Designing a minibinder against Oncorhynchus profilin

An arginine stands out on the C-terminal helix of profilin from Oncorhynchus, placing a positive charge just ahead of a run of methionines and leucines. That helix, its tail and a neighbouring helical stretch formed the site for an 86-residue, three-helix minibinder. Every structure and binding effect described here is a computational prediction, and none was measured.

Target sequence: MYAKCIKDRLQWEPLADTCFHYDLFRLVTPTDGLHGNVVHHGKRGKSISSNANVSSLTLTRHTIQSLTKLIIMNQFQNLINDCLIDTKHVESAVILVAKTAAVTAASARFQVLPTQAQIFIDSFKHMTSTRERGFYFQDKSYTCVRADRNSIYCKCGTHGLILVKTALYIIVATYNDSMYPSVCVEAVEKLGRGMLMLLTA

Starting binder sequence: MKRMLTSREADKKIIKRVLKIELLQENKYGLSEEEINKKIDKHLDDLVDKAYPVEQKYKNGELTLEEAKKESKKHMKEFKKKLEKN

The binder's first helix laid Ile14, Ile15, Val18 and Ile21 along a surface that included the target's Leu79, Leu191, Leu198 and Leu199. Its second helix met the target's Arg193, and its third covered the target's Leu196 and Met197. Each trial was compared with the baseline, the best design up to that point.

In the first trial, Ile14Leu + Glu33Arg sharply reduced predicted target engagement. The binder's Ile14 had rested against the target's Lys190 and Leu191, while its Glu33 only grazed the target's Phe25 and Gln75. The variant could not be placed reliably, so the altered branching and the reversed charge both remained possible causes.

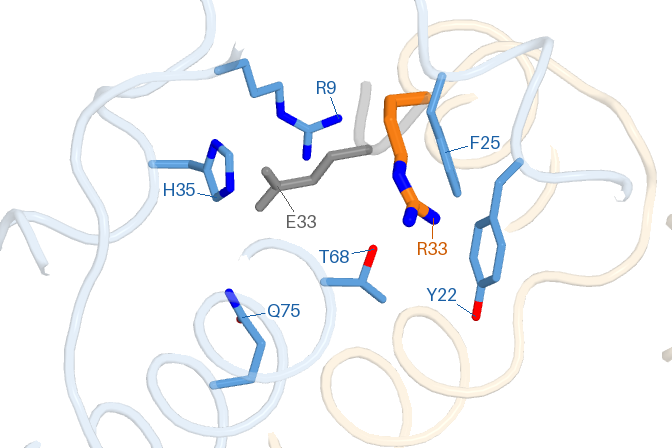
Glu33Arg laid onto the earlier pose near target Phe25 and Gln75, with the old side chain gray, the new one orange and target residues blue. Each close-up shows one of several predicted models, with close polar atoms joined by dashes; the text counts only contacts that most of the models share.

Introducing Ile14Thr + Ile15Phe greatly decreased predicted affinity, and no dependable complex emerged. Threonine put a hydroxyl into a hydrophobic contact, and phenylalanine added bulk where the binder's Ile15 had met the target's Leu198. Either could have disturbed the fit.

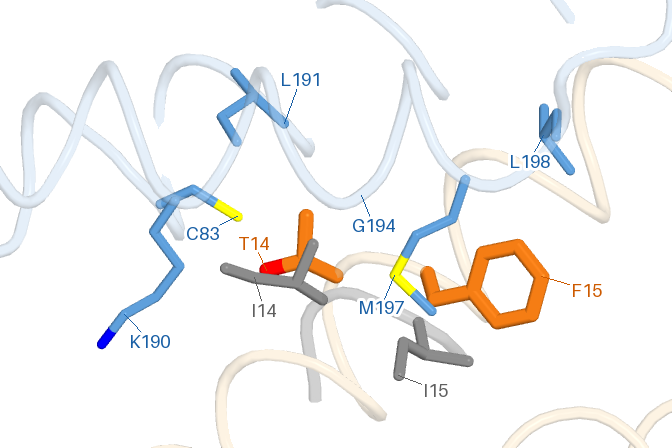
Ile14Thr + Ile15Phe near target Lys190, Leu191 and Leu198.

With Ile14Ala + Ile15Ala, engagement was predicted to be severely impaired, and the binding position was again uncertain. Cutting both side chains to methyl groups probably removed too much of the surface covering the target's Leu191 and Leu198.

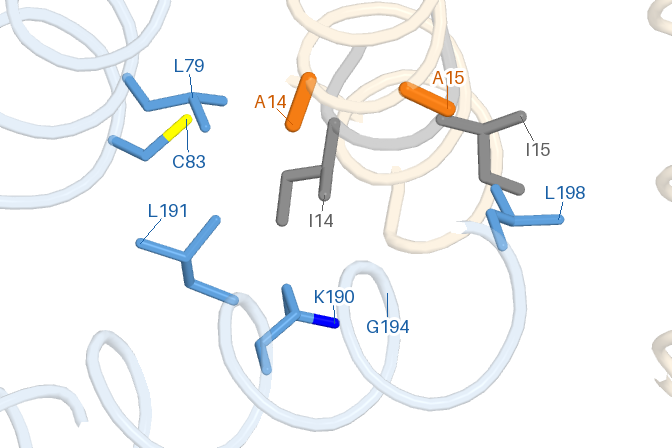
Ile14Ala + Ile15Ala laid onto the earlier pose near target Leu191 and Leu198.

Leu24Glu + Gln25Ile gave what was probably a much worse binder, with no trustworthy modelled pose. Both original residues had touched the target's Ile72, and the binder's Gln25 had hydrogen-bonded to the target's Tyr169. The pair brought a charge to a nonpolar contact and removed a polar partner, either of which might have been costly.

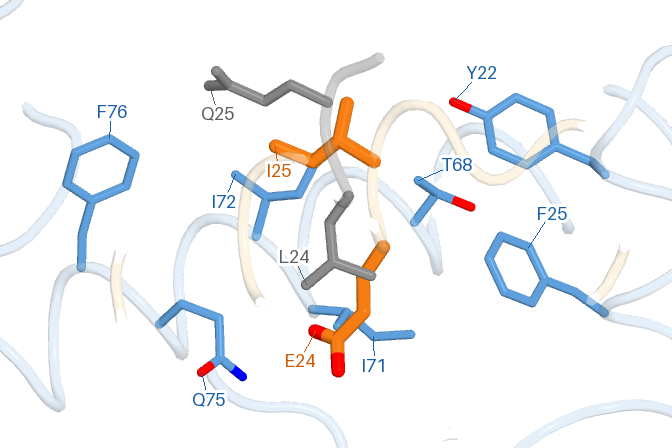
Leu24Glu + Gln25Ile laid onto the earlier pose near target Ile72 and Gln75.

When Arg17Asn + Gln25Lys was modelled, the complex was strongly stabilized. The binder's Asn17 gave up arginine's salt bridge to the target's Asp82, but stayed against Leu79 and reached Cys83. Its Lys25 still touched the target's Ile72 and hydrogen-bonded to Thr200, including the backbone, in place of Tyr169. The binder shifted, bringing its Met4 onto the target's Val183 and its Glu33 into a hydrogen bond with the target's Gln75. The gain may have come from this reseating as a whole. Both substitutions entered the baseline.

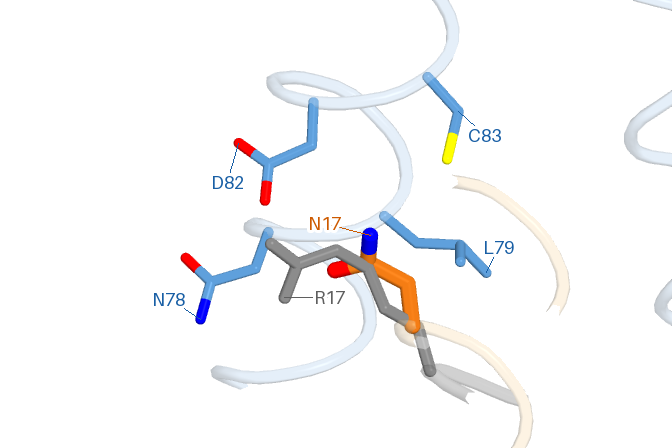
Arg17Asn near target Leu79, Asp82 and Cys83.

Lys25Arg + Leu65Lys left predicted engagement far below this new baseline. The binder's Lys25 had bonded to the target's Thr200, and its Leu65 had covered the target's Leu196. Without a credible pose, the loss could not be traced to either contact.

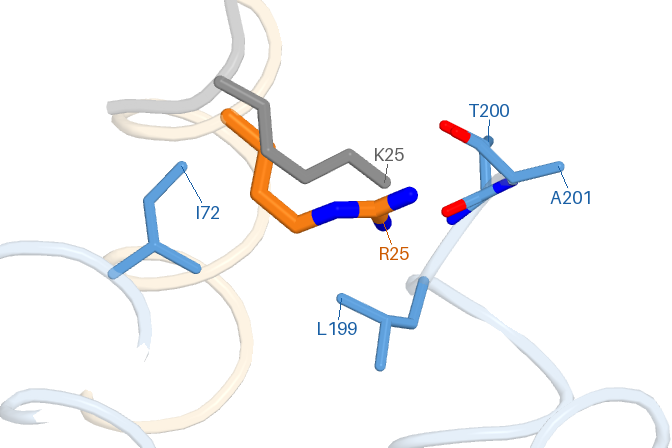
Lys25Arg laid onto the earlier pose near target Ile72 and Thr200.

Introducing Ile14Phe + Glu22Lys left predicted affinity about unchanged. The binder's Phe14 kept the target's Cys83 and Leu191, lost Lys190 and reached Leu79 and Gly194. Its Lys22 exchanged glutamate's hydrogen bonds to the target's Thr200 for bonds to the backbone of Leu199 and Ala201. In the shifted pose, the binder's Lys13 paired with the target's Asp82 while contacts near the binder's N-terminus disappeared. Gains and losses apparently balanced, and the baseline stood.

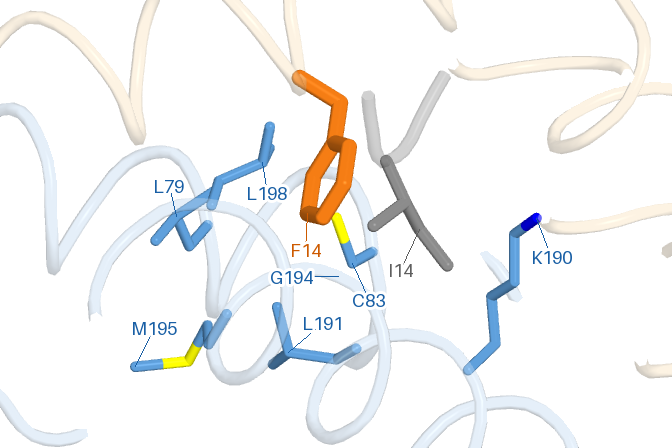
Ile14Phe near target Leu79, Cys83, Leu191 and Gly194.

With Asp11Asn + Ile14Ala, engagement was expected to be badly impaired, and no reliable pose was found. Asparagine removed the charge that had paired with the target's Lys190, and alanine shortened the side chain against Cys83 and Leu191. The latter was suspect after the earlier alanine result, but had not been tested alone.

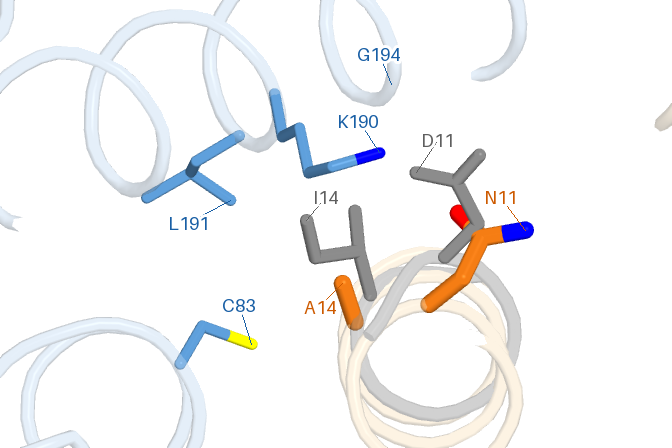
Asp11Asn + Ile14Ala laid onto the earlier pose near target Lys190 and Leu191.

Leu24Thr + Glu55Asp probably made a better binder, by the prediction. The binder's Thr24 lost leucine's contact with the target's Ile71, kept Ile72 and hydrogen-bonded to Gln75. Threonine offers both a methyl and a hydroxyl, which plausibly suited this mixed surface. The shorter Asp55 of the binder preserved the salt bridge to the target's Arg193. As the pose adjusted, the binder's Asn17 gained a hydrogen bond to the target's Asp82, though its Glu33 let go of the target's Gln75. Both substitutions were carried forward.

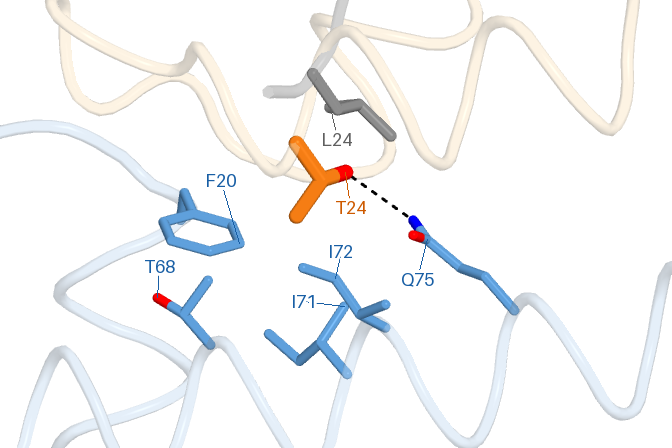
Leu24Thr near target Ile71, Ile72 and Gln75.

When Asp11Phe + Glu22Gln was modelled, the complex was stabilized. The binder's Phe11 scarcely reached the target's Lys190, showing that the former salt bridge was dispensable here. Its Gln22 kept the hydrogen bonds to the target's Thr200 without carrying a charge. The binder moved, placing its Leu19 on the target's Leu198, restoring its Glu33 bond to the target's Gln75 and easing a like-charge approach between its Lys59 and the target's Arg193. These indirect changes may explain the gain, and the pair joined the baseline.

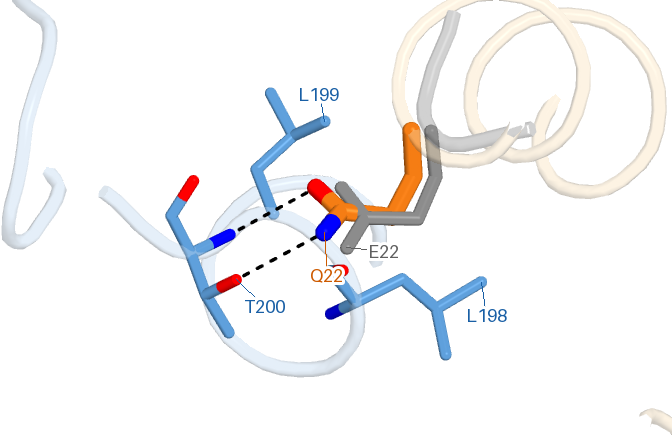
Glu22Gln near target Leu198, Leu199 and Thr200.

Ile14Leu + Gln22Leu cut predicted engagement steeply. The binder's Leu14 kept isoleucine's partners and added the target's Gly194. Its Leu22 touched the target's Leu198, but lacked a polar side chain to bond with Thr200. The pose shifted, and the binder's Asn17 left the target's Cys83. Lost hydrogen bonding to the target's tail was a plausible cause, though Leu14 had also appeared in an earlier loss.

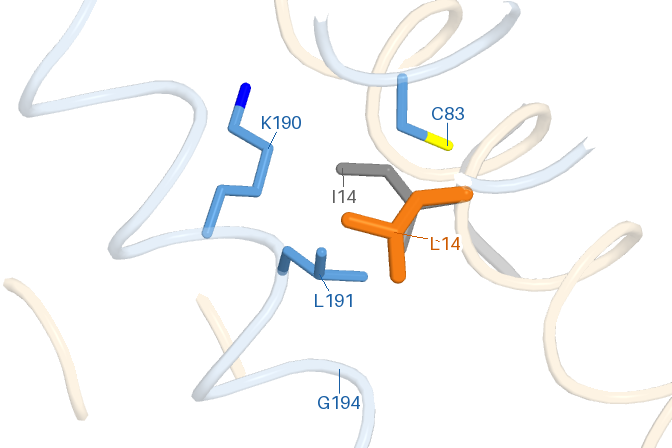
Ile14Leu near target Cys83, Lys190, Leu191 and Gly194, with the old binder laid onto the new pose.

Introducing Ile14Phe + Asn17Gln caused a large fall in predicted affinity. The binder's Phe14 added the target's Gly194 to its contacts, while the longer Gln17 kept the hydrogen bond to the target's Asp82 but lost Cys83. The binder's Ser7 and Ala10 left the target's Lys190, and its Lys59 again approached the target's Arg193. Phe14 had been tolerated before, so glutamine or the combination on this baseline may have been responsible.

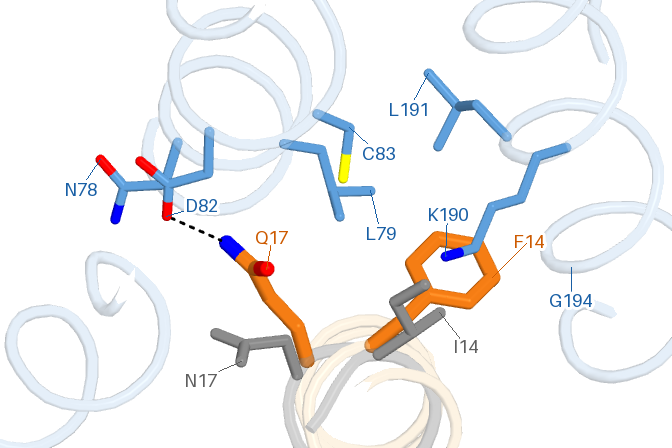
Ile14Phe + Asn17Gln near target Asp82, Cys83 and Leu191, with the old binder laid onto the new pose.

With Ile21Phe + Lys25Glu, engagement was predicted to be heavily impaired. The binder's Phe21 kept the target's Gln75, Phe76 and Leu199 and added His21 and Leu79. Its Glu25, unable to donate a side-chain hydrogen bond, lost the target's Thr200 backbone. The pose moved, and the binder's Asn17 lost its bond to the target's Asp82. The ring's extra contacts evidently did not compensate, and its bulk may have contributed to the shift.

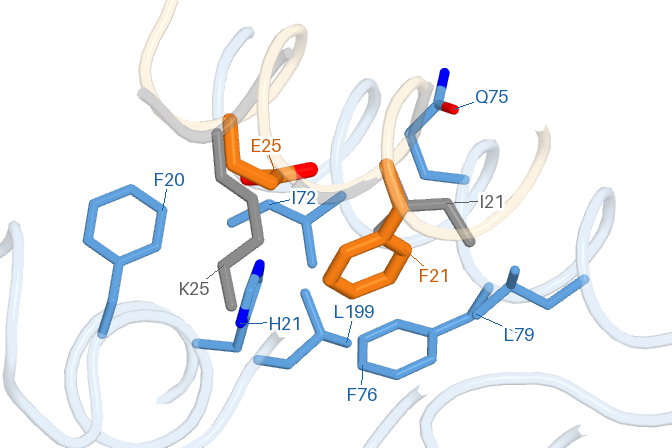
Ile21Phe + Lys25Glu near target His21, Ile72 and Phe76, with the old binder laid onto the new pose.

Asn17Phe + Val18Leu was probably a neutral change in predicted binding. The binder's Phe17 gave up the hydrogen bond to the target's Asp82 but spread across Asn78, Leu79, Asp82 and Cys83. Its Leu18 added the target's Leu79 and Gly194 to valine's contacts. Broader packing seemingly offset the lost polar interactions, which included bonds to the target's Gln75. The baseline was retained.

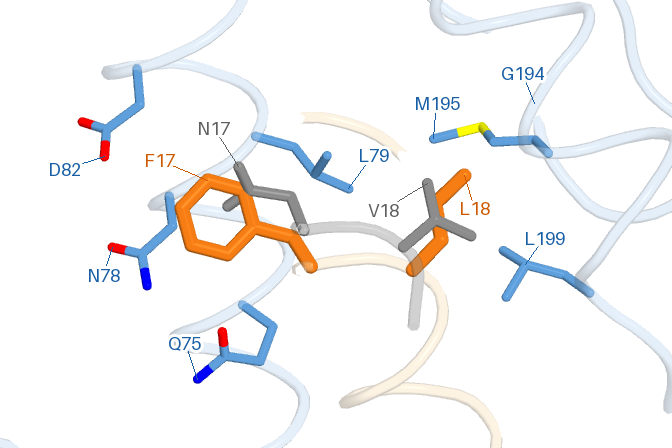
Asn17Phe + Val18Leu near target Leu79, Asp82, Gly194 and Met195.

When Lys20Arg + Tyr58Phe was modelled, the stability of the complex was essentially unaffected, and the pair was not kept. The binder's residue 20 went from brushing the target's Gln75 to hydrogen-bonding with it through its own backbone. Its Phe58 lay against the target's Arg193 and Met197 as tyrosine had, suggesting that the hydroxyl contributed little in this pose.

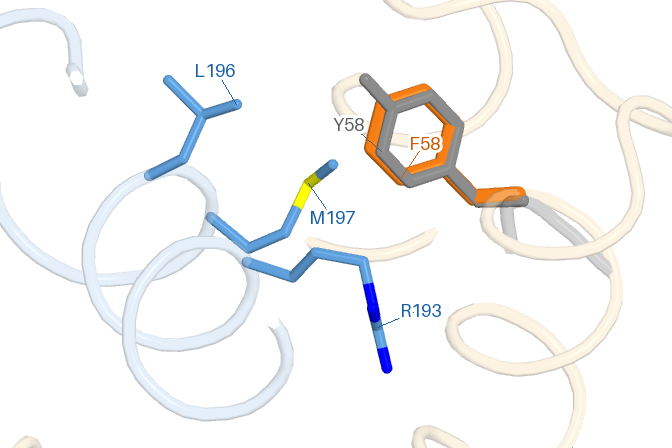
Tyr58Phe near target Arg193, Leu196 and Met197.

Ser7Tyr + Lys69Ile gave predicted engagement comparable to the baseline and was not adopted. The binder's Tyr7 traded serine's hydrogen bond to the target's Lys190 for one to Arg193 and leaned on Glu186 and Lys190. Its Ile69 touched the target's Met197 as well as Leu196. Hydrogen bonds to the target's Asp82 and Gln75 were lost elsewhere, perhaps cancelling the added packing.

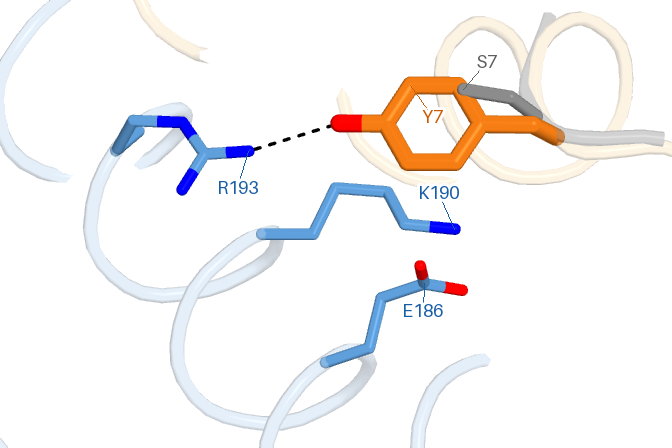
Ser7Tyr near target Glu186, Lys190 and Arg193.

Introducing Lys25Arg + Leu65Arg made little difference to predicted affinity, so the baseline held. The binder's Arg25 kept the target's Ile72 but lost Thr200, while its Arg65 kept the target's Leu196 and reached Asn150. The binder's Ser72 gained a hydrogen bond to the target's Met197 backbone. The contacts did not explain why the similar Lys25Arg + Leu65Lys had fared so badly on an earlier baseline.

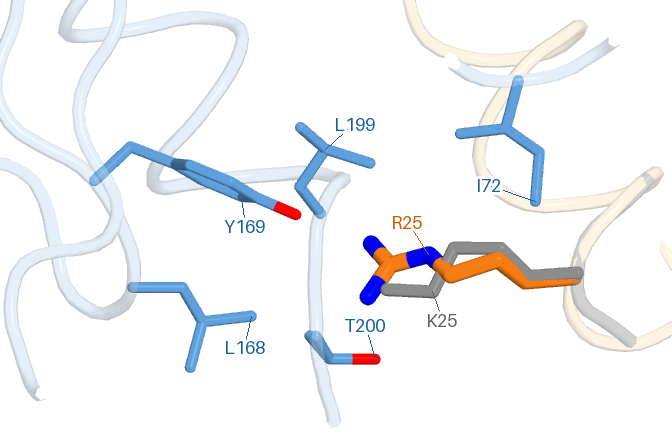
Lys25Arg near target Ile72, Tyr169 and Thr200, with the old binder laid onto the new pose.

The best design overall came from the tenth trial and carried Asp11Phe + Arg17Asn + Glu22Gln + Leu24Thr + Gln25Lys + Glu55Asp. It was predicted to bind far better than the starting design, and its interface was modelled with confidence.

Final binder sequence: MKRMLTSREAFKKIIKNVLKIQLTKENKYGLSEEEINKKIDKHLDDLVDKAYPVDQKYKNGELTLEEAKKESKKHMKEFKKKLEKN

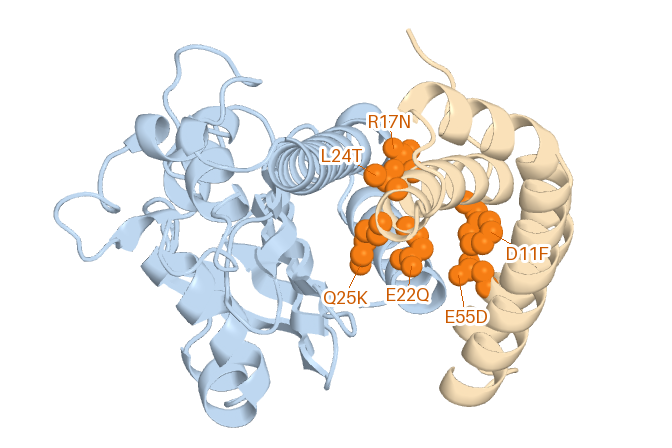
The final complex, with the target pale blue, the binder pale orange and side chains that differ from the start shown as orange spheres.

Because substitutions came in pairs, preferences at single positions remain inferences. The predictions favor a hydrophobic stripe of binder Ile14, Ile15, Val18 and Ile21 against the target's Phe76, Cys83, Leu191, Met195, Leu198 and Leu199. Isoleucine was the safest choice at binder position 14, where phenylalanine was tolerated in only one of its pairings. At binder position 17, they favor a residue that reaches the target's Cys83, as asparagine and phenylalanine did.

Around that stripe, the predictions favor polar binder residues: glutamine at 22 and lysine at 25 for the target's Thr200, threonine at 24 for its Gln75, and aspartate at 55 for its Arg193. An aromatic ring at binder position 58 suited the target's Arg193 and Met197, with Leu65 and Lys69 of the binder covering the target's Leu196. Salt bridges from binder positions 11 and 17 were not required. The choices to avoid, each seen only in variants with large predicted losses, were alanine, threonine or leucine at binder position 14, alanine or phenylalanine at 15, leucine at 22, and glutamate at 24 or 25.